Biochemist: The target is a ferroxidase, or one domain of it, with this sequence: MESLLTALETLVDEAADASYEVEYSSGVLTLKLGELGTYVINKQPPNKQIWLSSPTSGPKRYDYDVESGKWVYSRDGVSLGTLLEQELSSAFDKEIRFGIEPQDQGSA

The starting design is a 79-residue minibinder: PSALERELKELIEEILDRKEAIALRVYRRFVRDLNAAGGNKRKRDRVIRQFVEAKDAVSRQMDAEIEELRREFEELMQQ

Predicted starting complex, target first:
């Protein structure tokens, strides 16, 4: 969560749009993107799961996949990192890579 | 056995559809309530706690329904 928060803070600062905000409180990360809406990311400690609610693609629950070291949505196999990079690249109109998952260091 | 496995997968997908629809309502309420709380720290903290509790409940219900379904299929496969 901290690595993602830092990356999102940088992204929001670079966008220089007052309607864009990122906040992390009590285990809940919110990313406000003005009229696009609000992303909500929350880690589920009892089940070691992460919930994402995307204003674009809706709510998804991610499970940790030990073999890949990624948080994966079981219904389509797409990782949390990949989904966020894809959706935020579209929203910010530029290629965005967070480097918050092992995939940036190769497959594990 | 493979027909049962396909049926199990389909039923799990139906559970996921229903629970994600519920989660969407929880998310929408959270965003609405968070915006209404504005800069009031006590209200924001309460809204966040309520969201976490509601989301945890959805997650637990989803897991319980899937686990119960898996148990039923395991029993069928023993027959």
């Amino acid at each position: 969560m901290e690595s993602l928060l830092t990356a999102l803070e940088t992204l929001v600062d670079e966008a220089a749009d007052a309607s864009y905000e990122v906040e992390y409180s009590s285990g809940v990360l919110t990313l406000k993107l003005g009229e696009l809406g609000t992303y909500v990311i929350n880690k589920q400690p009892p089940n070691k799961q992460i919930w994402l609610s995307s204003p674009t693609s809706g709510p998804k629950r991610y499970d940790y996949d030990v073999e890949s070291g990624k948080w994966v949505y079981s219904r389509d196999g797409v990782s949390l990192g990949t989904l966020l990079e894809q959706e935020l690249s579209s929203a910010f109109d530029k290629e965005i890579r967070f480097g918050i998952e092992p995939q940036d260091q190769g497959s594990a | 056995p493979s027909a049962l496995e396909r049926e199990l997968k389909e039923l799990i997908e139906e559970i996921l559809d229903r629970k994600e629809a519920i989660a969407l309502r929880v998310y929408r309420r959270f965003v609405r309530d968070l915006n209404a709380a504005g800069g009031n720290k006590r209200k924001r903290d309460r809204v966040i706690r309520q969201f976490v509790e509601a989301k945890d409940a959805v997650s637990r219900q989803m897991d319980a329904e899937i686990e119960e379904l898996r148990r039923e299929f395991e029993e069928l496969m023993q027959q």

How does it sit?

Structural biologist: Every structure and binding effect here is computed, not measured. Two binder helices lie across the target's sheet. Tyr27, Phe30 and Phe51 cover a patch formed by the target's Val28 and Val40, while Ala23, Lys55, Ser59 and Met62 gather around its Trp51. Acidic binder side chains pair with the target's Arg61 and Arg75.

Biochemist: What does glutamate in place of Ser59 do?

Structural biologist: This second-helix serine rests against the target's Trp51 and hydrogen-bonds to Gln44, Gln49 and Arg61. Predicted binding is greatly reduced, and no reliable pose emerges. Glutamate may be too long for this polar niche, even with an arginine nearby.

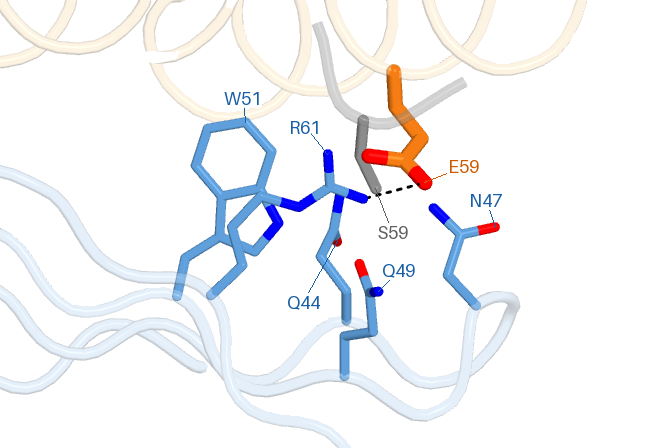
Glutamate in place of Ser59 near the target's Gln44, Gln49, Trp51 and Arg61, with the old side chain gray, the new one orange and target residues blue. Here and below, any dashes link polar atoms that lie close in one sampled model; some don't hold up in repeat predictions, and the text doesn't count them.

Biochemist: And glutamate in place of Asp17, with phenylalanine in place of Leu24?

Structural biologist: On the first helix, Asp17 forms a salt bridge with the target's Arg75, and Leu24 leans on its Pro59. The pair comes out far behind in the prediction, without a convincing placement. The ring might crowd the proline, but either swap could be responsible.

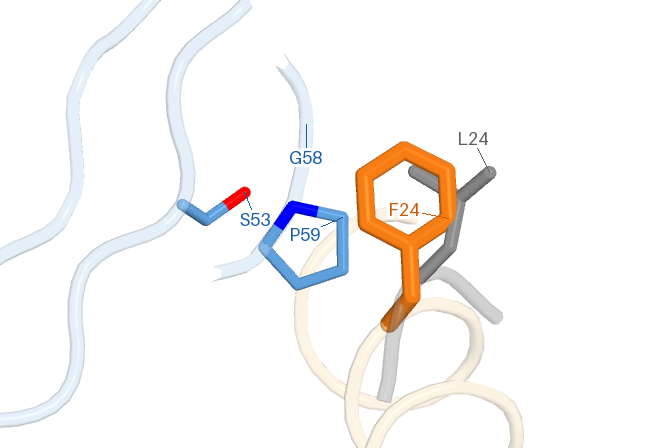
Phenylalanine in place of Leu24, near the target's Ser53, Gly58 and Pro59.

Biochemist: What about leucine in place of Ile48?

Structural biologist: Ile48, on the second helix, touches the target's Val28. The swap is predicted to be deleterious. Leucine keeps that contact and reaches Ser25, but distant contacts rearrange, and the binder's Asp63 loses its salt bridge to Arg61. The different branching may shift how the binder sits.

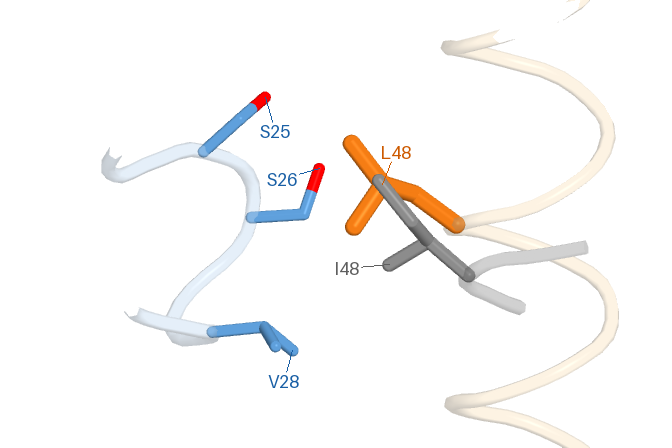
Leucine in place of Ile48, beside the target's Ser25, Ser26 and Val28.

Biochemist: Suppose we have tyrosine in place of Glu13, histidine in place of Val52 and glutamate in place of Met62?

Structural biologist: Glu13 pairs with the target's Arg75, Val52 grazes Ser26 and Val28, and Met62 lies against Trp51 and Arg61. This design is much less likely to bind, by the model, and its position is uncertain. Putting charge beside the tryptophan may hurt, though the swaps cannot be separated.

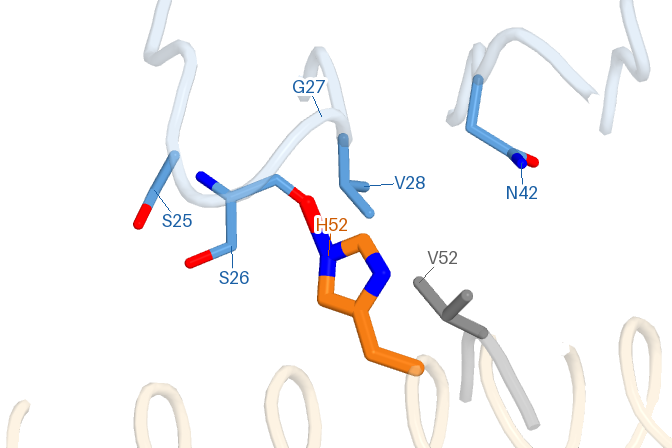
Histidine in place of Val52, near the target's Ser26, Val28 and Asn42.

Biochemist: How about lysine in place of Glu13 and tyrosine in place of Lys55?

Structural biologist: Glu13 has its salt bridge to Arg75, while Lys55 runs along the target's Trp51 and hydrogen-bonds to Asn42. Predicted affinity decreases sharply, leaving no dependable pose. The new lysine could repel the arginine, or the tyrosine could be too bulky.

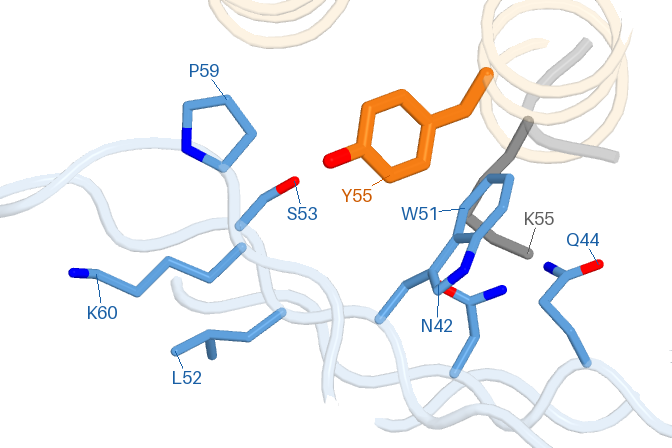
Tyrosine in place of Lys55, near the target's Asn42, Trp51 and Ser53.

Biochemist: And just leucine in place of Met62?

Structural biologist: The methionine contacts the target's Trp51 and Arg61 from the second helix. Its replacement is predicted to be strongly deleterious. Leucine makes no lasting contact with the target, and some first-helix contacts shift. Hydrophobicity alone seems insufficient here, and methionine's reach and flexibility probably matter.

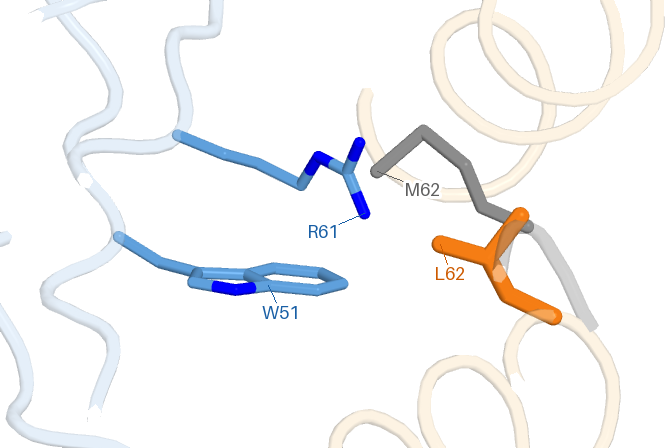
Leucine in place of Met62, with the target's Trp51 and Arg61.

Biochemist: What happens with leucine in place of Phe51 and glutamate in place of Asp56?

Structural biologist: Phe51 covers the target's Val28, Val40 and Asn42, and Asp56 hydrogen-bonds to Gln44. The design falls far behind in the prediction, with no trustworthy arrangement. Leucine may underfill the ring's space, although the longer acid could also contribute.

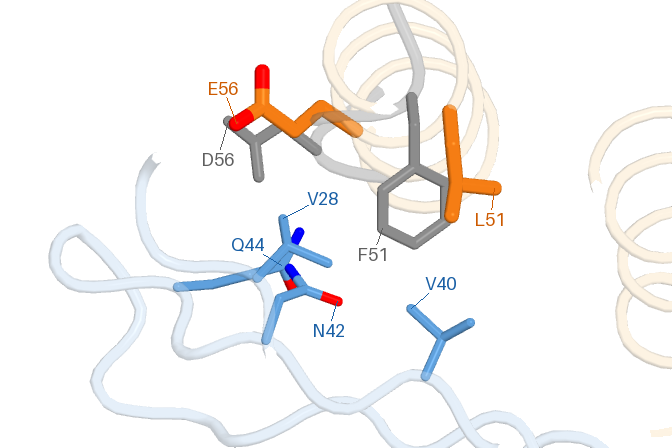
Leucine in place of Phe51 and glutamate in place of Asp56, near the target's Val28, Val40, Asn42 and Gln44.

Biochemist: What of valine in place of Leu16?

Structural biologist: This first-helix leucine rests against Arg75, in a target loop. Predicted binding is improved, so the design becomes the running best. Valine touches the same arginine, so the contacts don't explain the gain. Perhaps branching nearer the backbone fits better there.

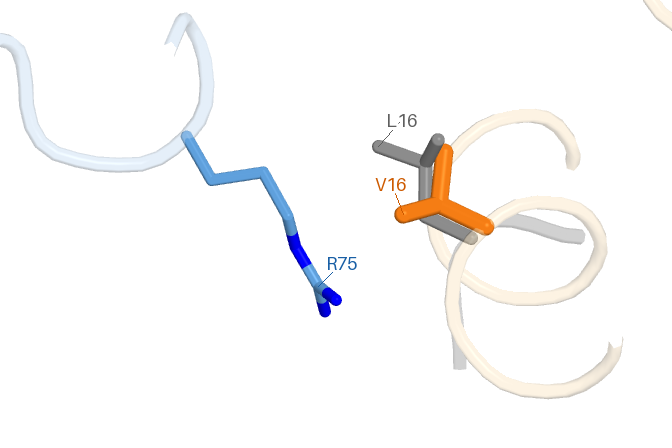
Valine in place of Leu16, beside the target's Arg75.

Biochemist: On that background, what about glutamine in place of Asp63?

Structural biologist: Asp63, on the second helix, makes a salt bridge with the target's Arg61. Predicted affinity decreases steeply, and the model cannot place the binder with confidence. Glutamine can hydrogen-bond but has no charge, which suggests that the ion pair matters.

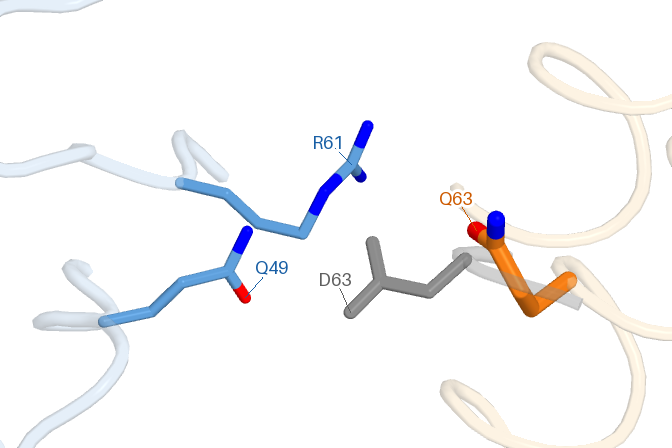
Glutamine in place of Asp63, near the target's Gln49 and Arg61.

Biochemist: And serine in place of Pro1, asparagine in place of Glu13 and isoleucine in place of Val16?

Structural biologist: Pro1 has no regular target contact. Glu13 and Val16 both touch Arg75, the glutamate also forming a salt bridge. Together the swaps are predicted to be beneficial, and all carry forward in the running best. Asn13 and Ile16 still touch Arg75, while Ser1 stays clear. That salt bridge appears dispensable, but no single swap can take the credit.

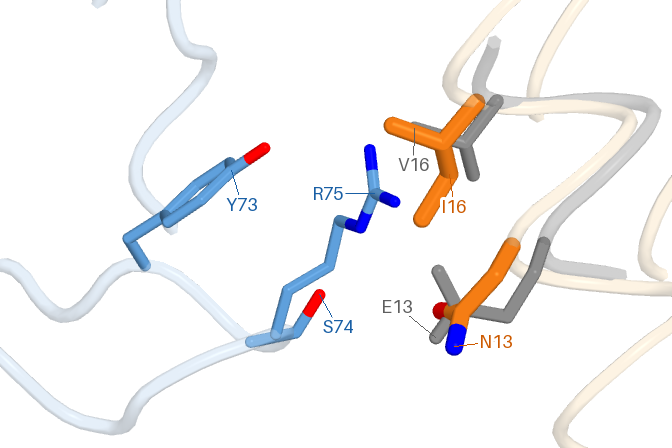
Isoleucine in place of Val16 and asparagine in place of Glu13, near the target's Tyr73, Ser74 and Arg75.

Biochemist: What about valine in place of Leu24, isoleucine in place of Phe51 and isoleucine in place of Met62?

Structural biologist: Leu24 meets the target's Pro59, Phe51 its Val28, Val40 and Asn42, and Met62 its Trp51 and Arg61. Against the running best, predicted binding is severely reduced, with no credible pose. Each replacement is shorter and beta-branched, so together they may leave gaps.

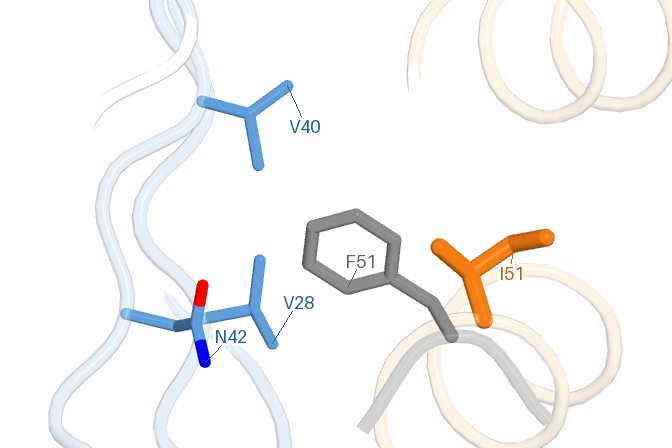
Isoleucine in place of Phe51, near the target's Val28, Val40 and Asn42.

Biochemist: How does lysine in place of Glu20 fare, with tyrosine in place of Val31?

Structural biologist: Both lie on the first helix. Glu20 hydrogen-bonds to the target's Tyr73 and pairs with Arg75, while Val31 touches Thr38. By the model, this design is far less likely to bind, and its placement is unresolved. Charge repulsion from Arg75 is plausible, as is crowding by the tyrosine.

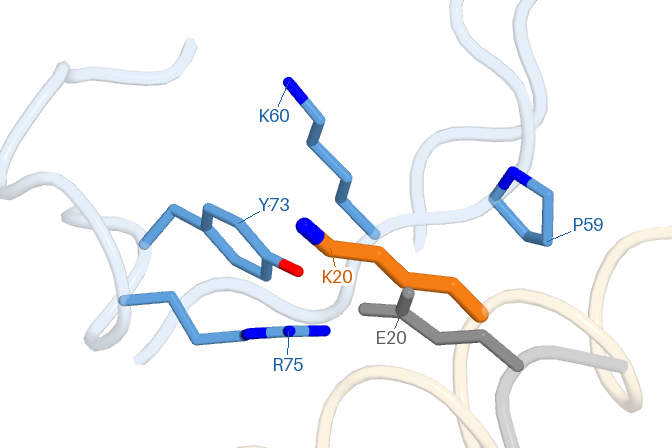
Lysine in place of Glu20, laid onto the earlier design's pose, near the target's Lys60, Tyr73 and Arg75.

Biochemist: And leucine in place of Val52?

Structural biologist: That second-helix valine only brushes the target's Ser26 and Val28. The swap is predicted to be about neutral, so valine stays. Leucine settles against Val28 and Asn42, but extra contact at this edge apparently adds little.

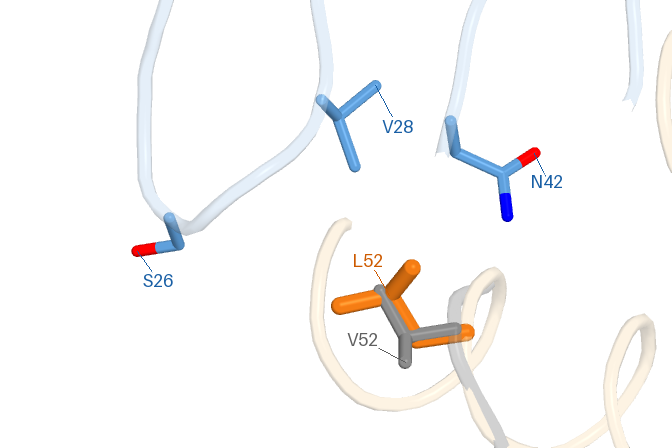
Leucine in place of Val52, with the target's Ser26, Val28 and Asn42.

Biochemist: What about tyrosine in place of Phe30 and tryptophan in place of Met62?

Structural biologist: Phe30, on the first helix, covers the target's Val28, Thr30 and Val40, and Met62 meets Trp51 and Arg61. Predicted affinity decreases. Tyr30 keeps both valines and hydrogen-bonds to Thr30, Trp62 keeps methionine's partners, and the binder's Asn13 leaves Arg75. The larger side chains may nudge the binder aside, but the contacts give no clear cause.

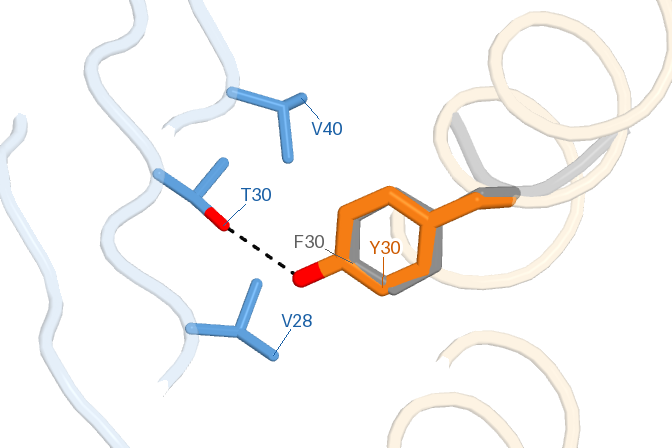
Tyrosine in place of Phe30, by the target's Val28, Thr30 and Val40.

Biochemist: And leucine in place of Phe30, alone?

Structural biologist: This replaces the ring spanning Val28, Thr30 and Val40, and it comes out behind the running best in the prediction. Leucine reaches only Val40, and the binder's Val58 loses touch with Trp51. The patch probably needs a ring's breadth.

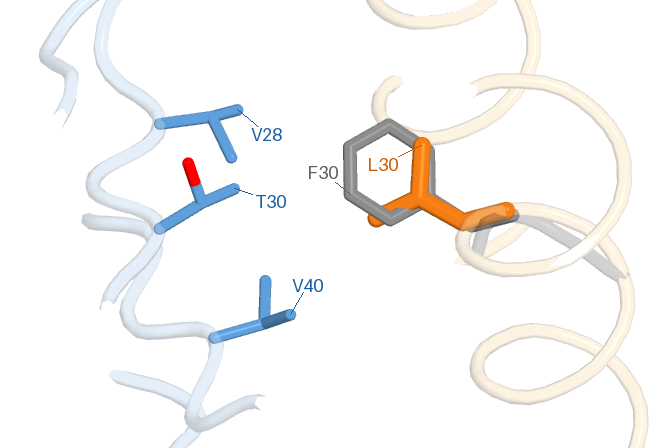
Leucine in place of Phe30, by the target's Val28, Thr30 and Val40.

Biochemist: What does asparagine in place of Ser59 do, with alanine in place of Asp63?

Structural biologist: In the running best, Ser59 hydrogen-bonds to the target's Gln49 and Arg61, and Asp63 pairs with that arginine. The combination is predicted to be highly deleterious and yields no firm pose. Losing the charge at 63 could suffice, given the result with glutamine there.

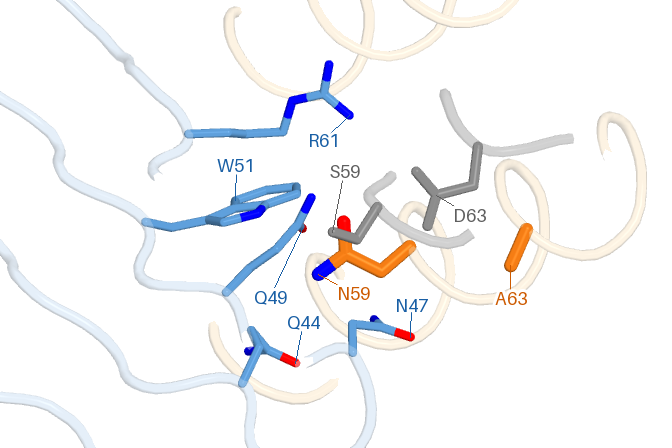
Asparagine in place of Ser59 and alanine in place of Asp63, near the target's Gln44, Gln49, Trp51 and Arg61.

Biochemist: And asparagine in place of Ser59, with methionine in place of Lys55?

Structural biologist: Ser59 has those same bonds, while Lys55 now lies on the target's Trp51 and hydrogen-bonds to Ser53. Predicted affinity increases, making this the running best. Met55 stays on Trp51, and Asn59 touches Gln44 and hydrogen-bonds to Gln49, Trp51 and Arg61. An uncharged chain may suit the tryptophan, and a compact amide the polar niche, though neither is isolated. It also points to Ala63 as the likelier problem in the previous design.

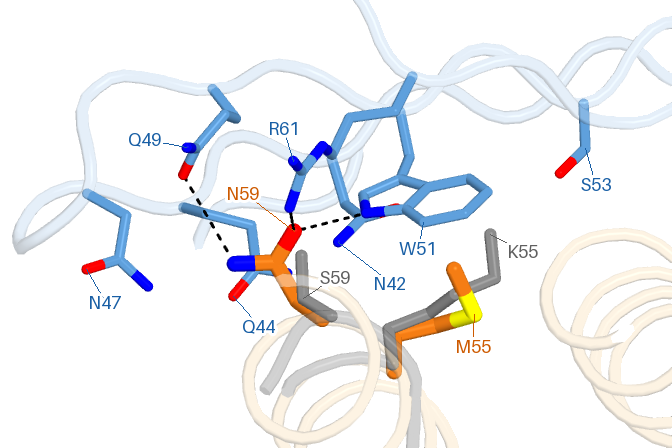
Asparagine in place of Ser59 and methionine in place of Lys55, near the target's Gln44, Gln49, Trp51, Ser53 and Arg61.

Biochemist: What about alanine in place of Leu24 and glutamate in place of Met62?

Structural biologist: Leu24 rests on the target's Pro59, and Met62 on Trp51 and Arg61. Predicted binding is markedly reduced. Ala24 still touches Pro59, and Glu62 forms a salt bridge with Arg61 but leaves Trp51. The binder's Tyr27 gains contact with the target's Leu52 and loses its hydrogen bond to Thr38's backbone. The new ion pair seemingly cannot offset weaker nonpolar packing.

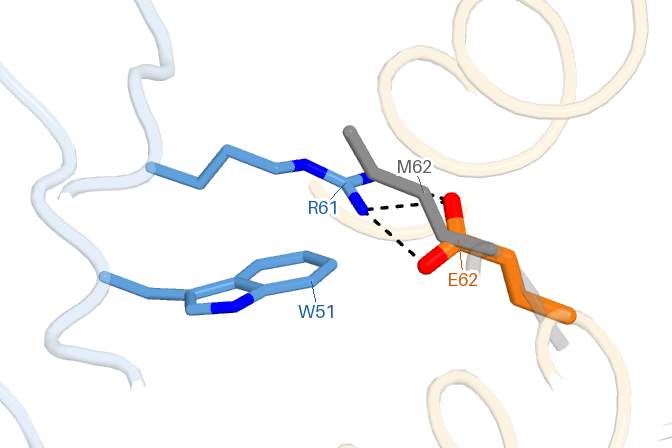
Glutamate in place of Met62, with the target's Trp51 and Arg61.

Biochemist: Which design is best overall?

Structural biologist: The one carrying Ser1, Asn13, Ile16, Met55 and Asn59. It comes out far ahead of the start in the prediction, with a confidently modelled interface. Its sequence is: SSALERELKELINEIIDRKEAIALRVYRRFVRDLNAAGGNKRKRDRVIRQFVEAMDAVNRQMDAEIEELRREFEELMQQ

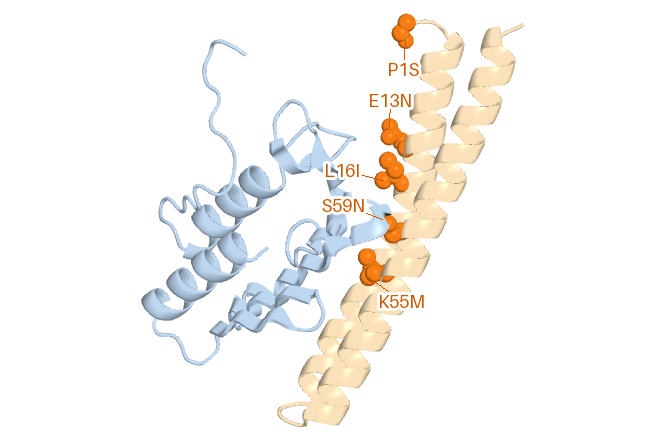
The whole final complex, with the target pale blue, the binder pale orange and side chains that differ from the start as orange spheres.

Biochemist: So what does this target want from a binder?

Structural biologist: The predictions favor broad nonpolar cover of the target's Val28 and Val40, supplied by the binder's Phe30 and Phe51, alongside Tyr27 and Ile48. Around the target's Trp51, they favor flexible methionines at binder positions 55 and 62, with a compact, neutral hydrogen-bonding residue at 59, though Met55 and Asn59 are supported only as a pair. The target's Arg61 calls for aspartate at binder position 63. Its Arg75 is well served by Asp17, Glu20 and a beta-branched residue at 16, while position 13 needs no charge.

They disfavor leucine at 30, 48 or 62, glutamate at 59 and a neutral residue at 63. Evidence from combined swaps also argues, less firmly, against shrinking Phe51, resizing Leu24, or placing lysine opposite the target's Arg75.